The target was a maltose acetyltransferase domain-containing protein from Actinomycetes, possibly a single domain of it.

Target sequence: MPDERTMRERMLAGDLYLADDPQIGADSRRALGLAHRINHTDPTDSATLRELFTELLGHYGDGAEIRPPFQCDYGYQTSFGARSFANFGLVVLDVATVTIGKDVQIGPGVQLLTATHPLEPGPRRDKWEAAEPITIATTSGWVAGSSSAPA

Starting minibinder sequence: GRPPYTIRVPAKDGKPSRGSVIIALNERFQPDISVDDALREVEEALREVDEINPSLNALEAVDLEAVRRALEEALARGERNILIEIENPR

Structure prediction before any mutation:
């Protein structure tokens, strides 16, 4: 069957797409606006930050915390699992999905970049792009004699 | 701190890769953890991300025997802070 999908649908499926599409541009502007609000919210206002991240991200798990500043391409292709933590300066270019598992700790200044170079490097005027998902998980473990969560 | 010891493992033969899967082994493992127990923890982590994003199907796509061999090598070297990156070989 001929491919009748929009550029957004192509991007979400992990196929080649044209990044200058108006729908994709609108999605990016939405994410920029929400990230701006996050980055200008009182950092001690945990309830407002949780509300904004829940609106921005595709999934924002219970007990998750992201310390602003935060930047992303779209937000809705990013899932951040329960009790996971990201320190200052997380950047997520979620052209393809970015999935953070449960109990993951992310250090300051980490960049999760799904975007790749155009698949056909010669004629860059074509502007076709593709991306590959990133998944980060951690194992959970309990070392004998280590502190647990606070009593 | 010390940067993690990174192991790169290709996706399972004959399965399409869904991009990179990075698994950080928690330093809270018992110091004498067996390869079998470490692998079981990796499998659990993969199940957890598949629950969060069911389109990944990560547990099915990952070559767990290749992961086992990589874990054997890393643990034999004495590494305790390990990243496993499973890549699309394209």
């Amino acid at each position: 069957m001929p491919d009748e999908r929009t550029m957004r649908e192509r991007m979400l499926a992990g196929d080649l797409y044209l990044a200058d599409d108006p729908q994709i541009g609108a999605d990016s502007r939405r994410a920029l606006g929400l990230a701006h609000r996050i980055n200008h919210t009182d950092p001690t206002d945990s309830a407002t930050l949780r509300e904004l991240f829940t609106e921005l991200l595709g999934h924002y798990g219970d007990g998750a915390e992201i310390r602003p500043p935060f930047q992303c391409d779209y937000g809705y292709q990013t899932s951040f699992g329960a009790r996971s933590f990201a320190n200052f300066g997380l950047v997520v270019l979620d052209v393809a999905t970015v999935t953070i598992g449960k109990d993951v700790q992310i250090g300051p200044g980490v960049q999760l970049l799904t975007a790749t170079h155009p698949l056909e490097p010669g004629p860059r005027r074509d502007k076709w792009e593709a991306a590959e998902p990133i998944t980060i998980a951690t194992t959970s473990g309990w070392v004998a004699g280590s502190s647990s969560a606070p009593a | 701190g010390r940067p993690p010891y990174t192991i790169r493992v290709p996706a399972k033969d004959g399965k399409p890769s869904r991009g990179s899967v990075i698994i950080a082994l928690n330093e809270r493992f018992q110091p004498d953890i067996s390869v079998d127990d470490a692998l079981r923890e990796v499998e659990e982590a993969l199940r957890e991300v598949d629950e969060i994003n069911p389109s990944l199907n990560a547990l099915e796509a990952v070559d767990l025997e290749a992961v086992r061999r990589a874990l054997e090598e890393a643990l034999a070297r004495g590494e305790r802070n390990i990243l496993i990156e499973i890549e699309n070989p394209r």

All the structures and binding effects described here came from computation rather than measurement.

Making R28→N, A45→S and V49→M in the starting binder sharply lowered predicted binding, and the mutant could not be docked with confidence. In the binder's first helix, V49 had rested against target T135 and A45 had skimmed target A137 to T139, while loop residue R28 had no lasting contact. Larger helix side chains may have crowded the interface. The starting design remained the reference.

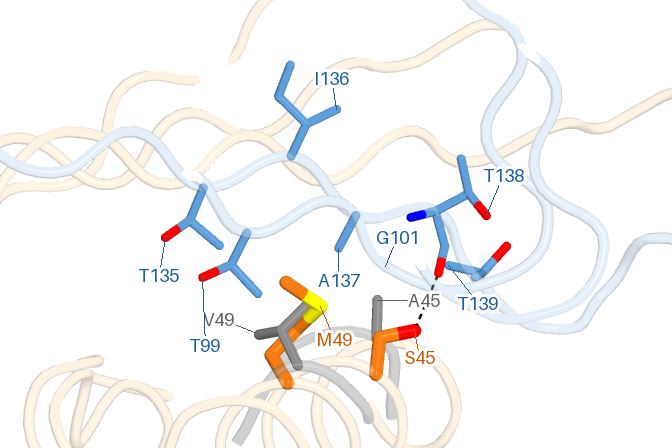
Binder V49→M and A45→S near target T99, T135 and A137 to T139, with old side chains gray, new ones orange and target residues blue. Each close-up shows one of several predicted models, with close polar atoms joined by dashes; the discussion ignores those that don't recur across predictions.

With F29→A and V49→Y in place, the binder was predicted to bind far worse, again without a reliable pose. Loop residue F29 had only grazed target V143. Tyrosine was plausibly too bulky for valine's place on target T135, although losing the phenylalanine could also have mattered.

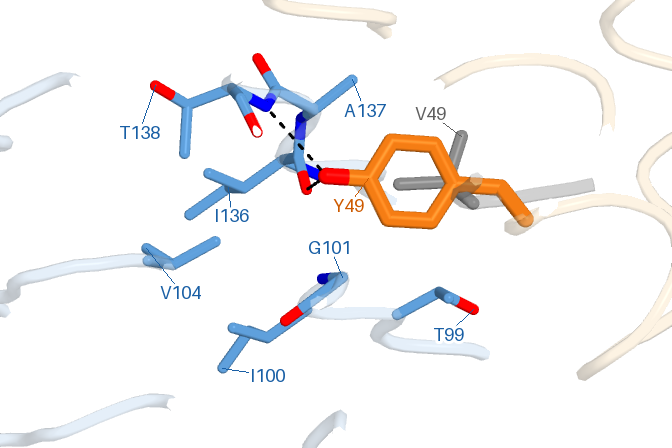
Binder V49→Y beside target T99, G101 and A137.

What E48→Q and I52→H produced was much weaker predicted binding and no trustworthy placement. On the binder helix, E48 had lain against target K102, and I52 against target H59, T99 and G101. Removing a negative charge beside a lysine, or substituting a polar ring for an aliphatic side chain, could each have been costly.

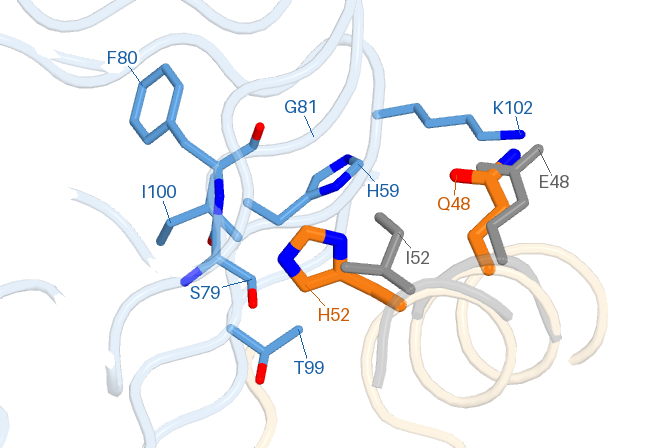
Binder I52→H and E48→Q near target H59, T99 and K102, with the mutant overlaid on the earlier design's pose.

For A24→L, A45→E and I52→L, the computed verdict was weaker binding than the reference. Position 24, on the binder's second strand, lost its backbone hydrogen bond to target T139, and L52 lost isoleucine's contact with target G101. The pose moved, and binder E45 and E48 formed salt bridges to target K102 as E51 lost its own. The new charge pairs apparently could not offset the poorer fit.

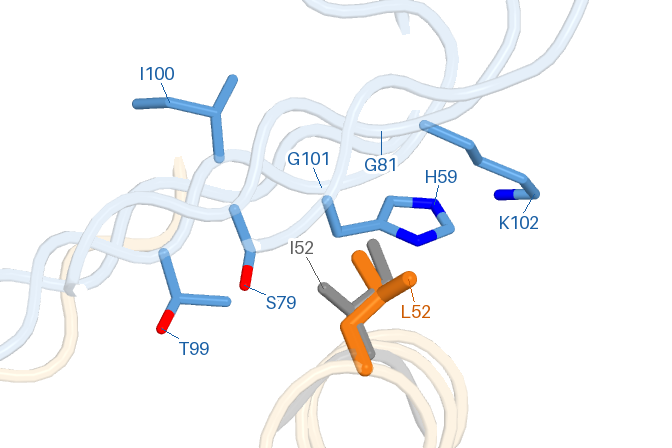
Binder I52→L among target H59, T99 and G101.

The mutant carrying L25→M and R28→S had higher predicted affinity and became the reference. At the end of the binder strand, methionine lay against target T139 as leucine had, and position 28 still made no stable contact. Binder N26 actually lost a hydrogen bond to T139, so the contacts did not explain the gain.

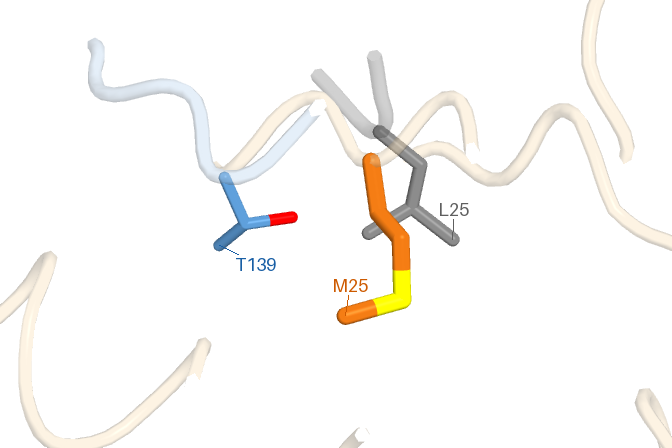
Binder L25→M beside target T139.

M25→G with A45→V was probably looser than the reference in the model. Glycine gave up most of methionine's contact with target T139, which the larger V45 now pressed against. The binder shifted, its N26 finding hydrogen bonds to target D103 and T138 and its E27 meeting target W142. Lost packing and a more flexible strand end may have outweighed these additions.

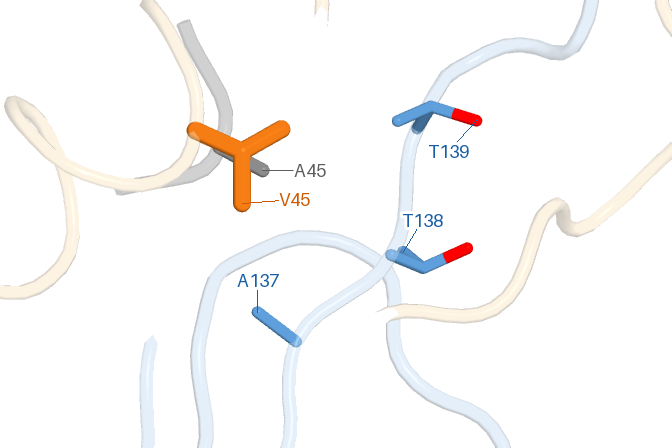
Binder A45→V facing target A137, T138 and T139.

Introducing R18→S and E41→Q left predicted binding about where it was, and the reference stood. Binder loop position 18 still only brushed target P133, and Q41 on the helix met target T139 as glutamate had. Neither charge seemed essential.

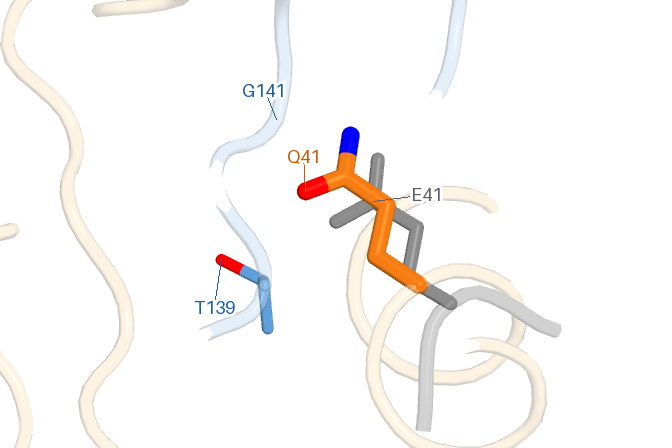
Binder E41→Q near target T139 and G141.

Carrying M25→Q and I52→Q, the binder was expected to hold the target less well. Q25 scarcely reached target T139. Q52 stayed on target H59 and hydrogen-bonded to S79 and the I100 backbone, but gave up packing on T99 and G101. Binder E48 gained a salt bridge to target K102, while A24 lost its hydrogen bond to target T138 and N53 its packing on T99. Polar contacts seemed a poor exchange for nonpolar ones here.

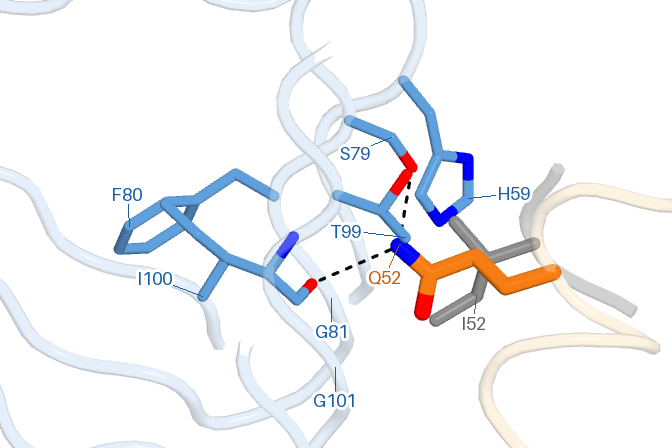
Binder I52→Q near target H59, S79 and I100.

The result of R18→T, I23→Y and L56→Y was far weaker predicted binding, with no dependable pose. Binder R18 and I23 had touched the target only lightly, but L56, just beyond the helix, had sat on target T99 and T135. A tyrosine there may not have fitted, though the one at 23 was also suspect.

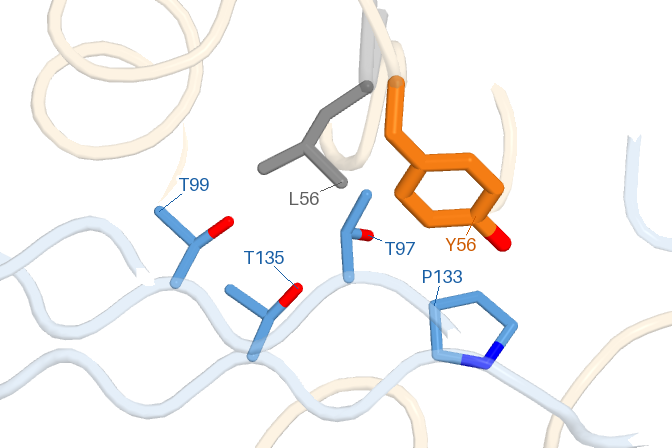
Binder L56→Y near target T97, T99 and T135.

For S20→R and D37→E, the prediction was improved binding, and this mutant took over as the reference. R20 kept serine's backbone hydrogen bonds to target P133 and T135, which do not require a particular side chain. Helix position 37 made no steady contact before or after. No new interaction accounted for the improvement.

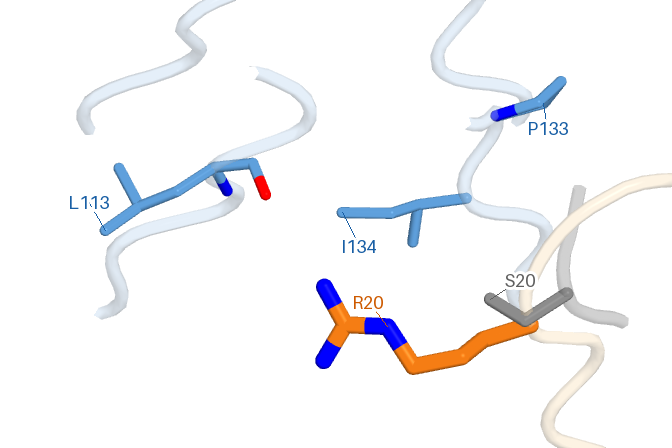
Binder S20→R near target L113, P133 and I134.

With V42→L and V49→I, computed affinity was lower than the reference's. L42 only grazed target A137 and T139, while I49 added target G101 and A137 to valine's contacts with T99 and T135. The pose changed, and binder I52 and N53 lost their packing on target G101 and T99, respectively. As with methionine and tyrosine, extra bulk at 49 may have displaced the helix.

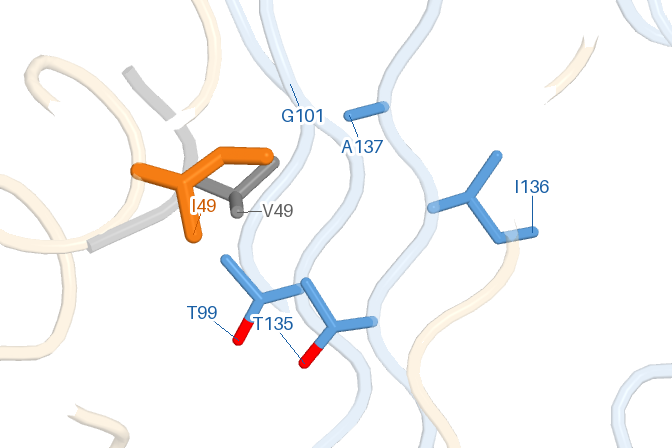
Binder V49→I among target T99, G101, T135 and A137.

A24→V, E41→R and E85→I together made a probably tighter binder in the model, and it became the reference. V24 preserved the backbone hydrogen bonds to target A137, T138 and T139 and added packing on T138. R41 kept target T139 and also reached W142, while I85, on the third strand, had no persistent contact. Valine suits a strand and arginine can lie along an aromatic ring, so either could have helped.

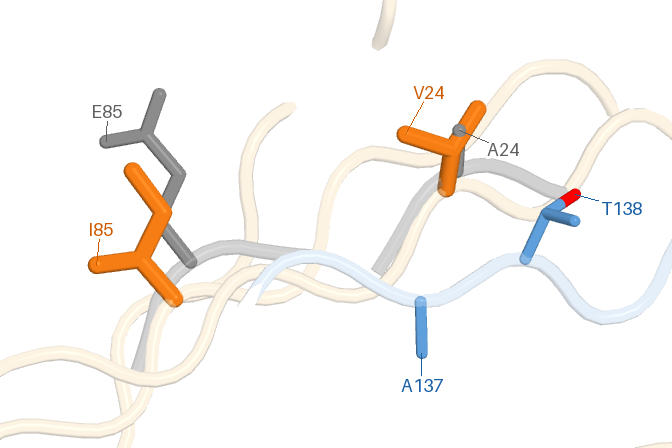
Binder A24→V and E85→I, shown with target A137 and T138.

Adding I23→P, E27→K and E51→L made predicted binding drop steeply and left the pose unresolved. In the reference, binder E27 had hydrogen-bonded to target T139 and E51 had formed a salt bridge with target K102. Both acids were now gone, and proline, lacking an amide hydrogen, could have distorted the pairing strand.

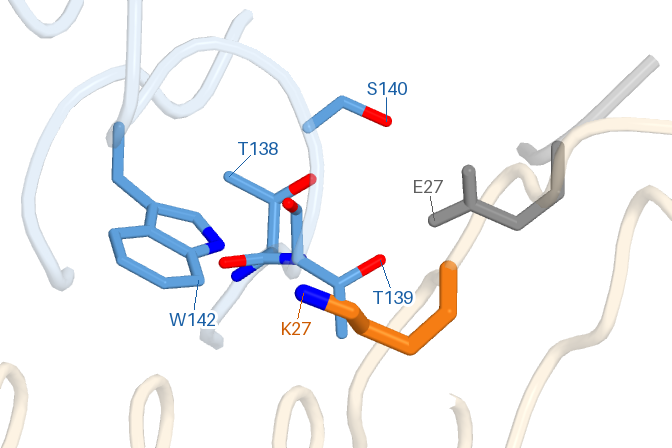
Binder E27→K near target T139 and W142, with the mutant overlaid on the earlier design's pose.

With R18→F, V21→L and I23→A installed, modelled binding was much worse. F18 remained marginal at target P133, and L21 lost valine's firm contact with target T135. In a shifted pose, A23 made backbone hydrogen bonds to target T135 and A137, the partners of binder I22 in the reference. This suggested that the strand had slipped after losing two β-branched residues.

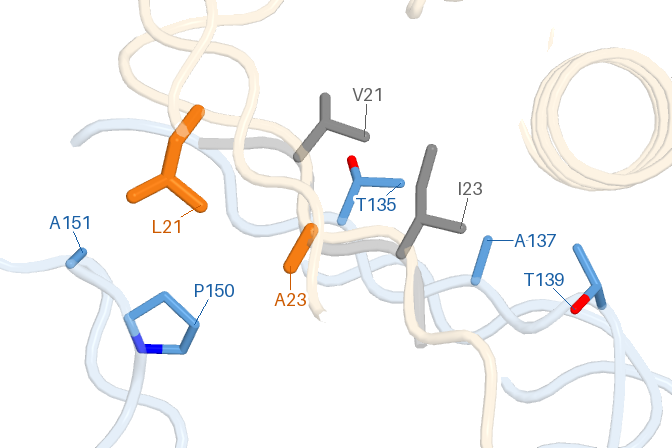
Binder V21→L and I23→A near target T135, A137 and T139.

What came of E27→N, A45→D and E48→M was a large predicted loss of affinity. N27 lost the hydrogen bond to target T139, and M48 met target K102 without a complementary charge. D45 pressed on target A137 and hydrogen-bonded to the T138 backbone, but the binder moved and its I52 left target H59. Aspartate may have been too large and polar for alanine's place.

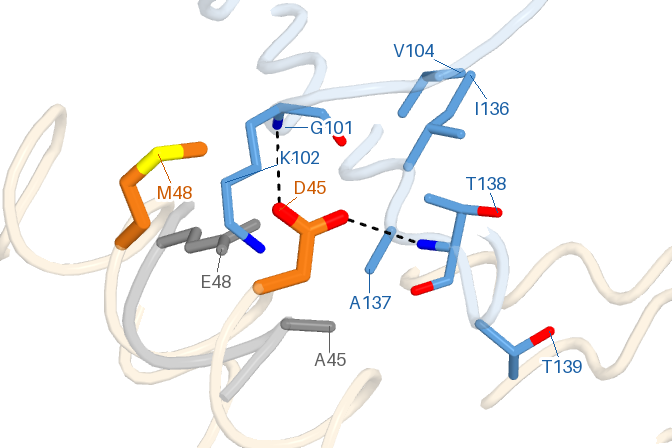
Binder A45→D and E48→M near target K102, A137 and T138.

For E48→D and I52→V, predicted binding was essentially unchanged, so the reference was kept. D48 held a negative charge against target K102. V52 left target H59 but retained T99 and G101 and added S79, G81 and K102, with small packing changes at binder V24, V49 and E51. Preserving charge and β-branching probably made the pair tolerable.

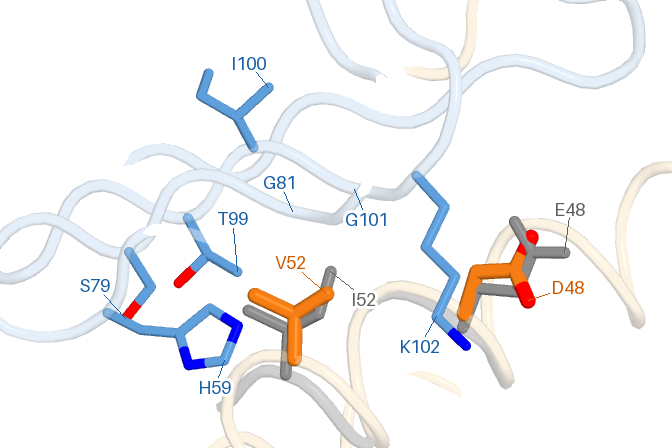
Binder I52→V and E48→D near target S79, T99, G101 and K102.

The V21→I and M25→L mutant had predicted affinity similar to the reference and did not replace it. I21 stayed on target T135, and L25 on target T139. This fitted a preference for β-branching at 21 and suggested that methionine was not uniquely suited to 25.

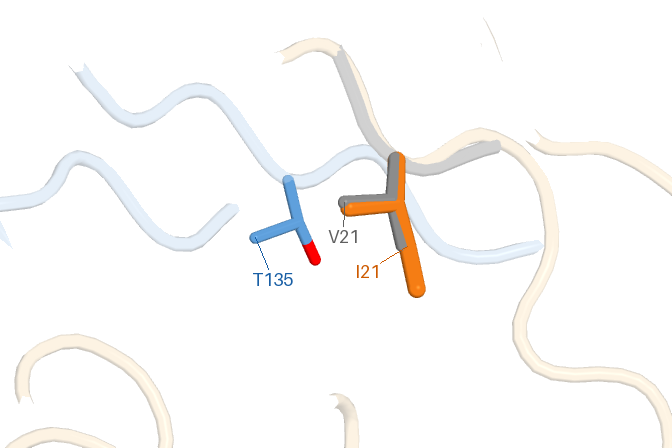
Binder V21→I against target T135.

The best design combined S20→R, A24→V, L25→M, R28→S, D37→E, E41→R and E85→I. It was predicted to bind far better than the start, with a confidently modelled interface that also included a salt bridge from binder R90 to target E132.

Best design: GRPPYTIRVPAKDGKPSRGRVIIVMNESFQPDISVDEALRRVEEALREVDEINPSLNALEAVDLEAVRRALEEALARGERNILIIIENPR

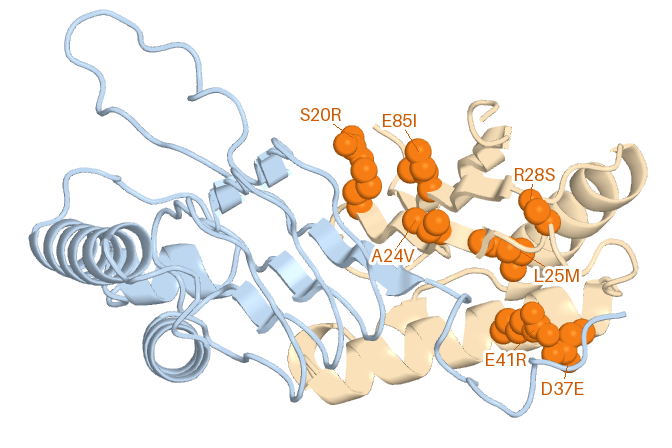
The final complex, with the target pale blue, the binder pale orange and side chains that differ from the start as orange spheres.

Overall, the predictions favored a binder strand pairing with target P133 to T139 through the backbones of positions 20, 22 and 24. They favored β-branched residues at binder 21, 23 and 24, methionine or leucine at 25 against target T139, and glutamate retained at 27. On the helix, they favored alanine at 45, valine at 49, isoleucine or valine at 52 and acids at 48 and 51 beside target K102, with arginine at 41 a plausible asset near target W142. Binder N53 and L56 completed the contact around target T99.

The changes to avoid were extra bulk at binder 45, 49 or 56, polar residues at 25 or 52, and proline or glycine in the pairing strand, even where new contacts appeared. Because every mutant combined mutations, these preferences remained inferences from groups of changes.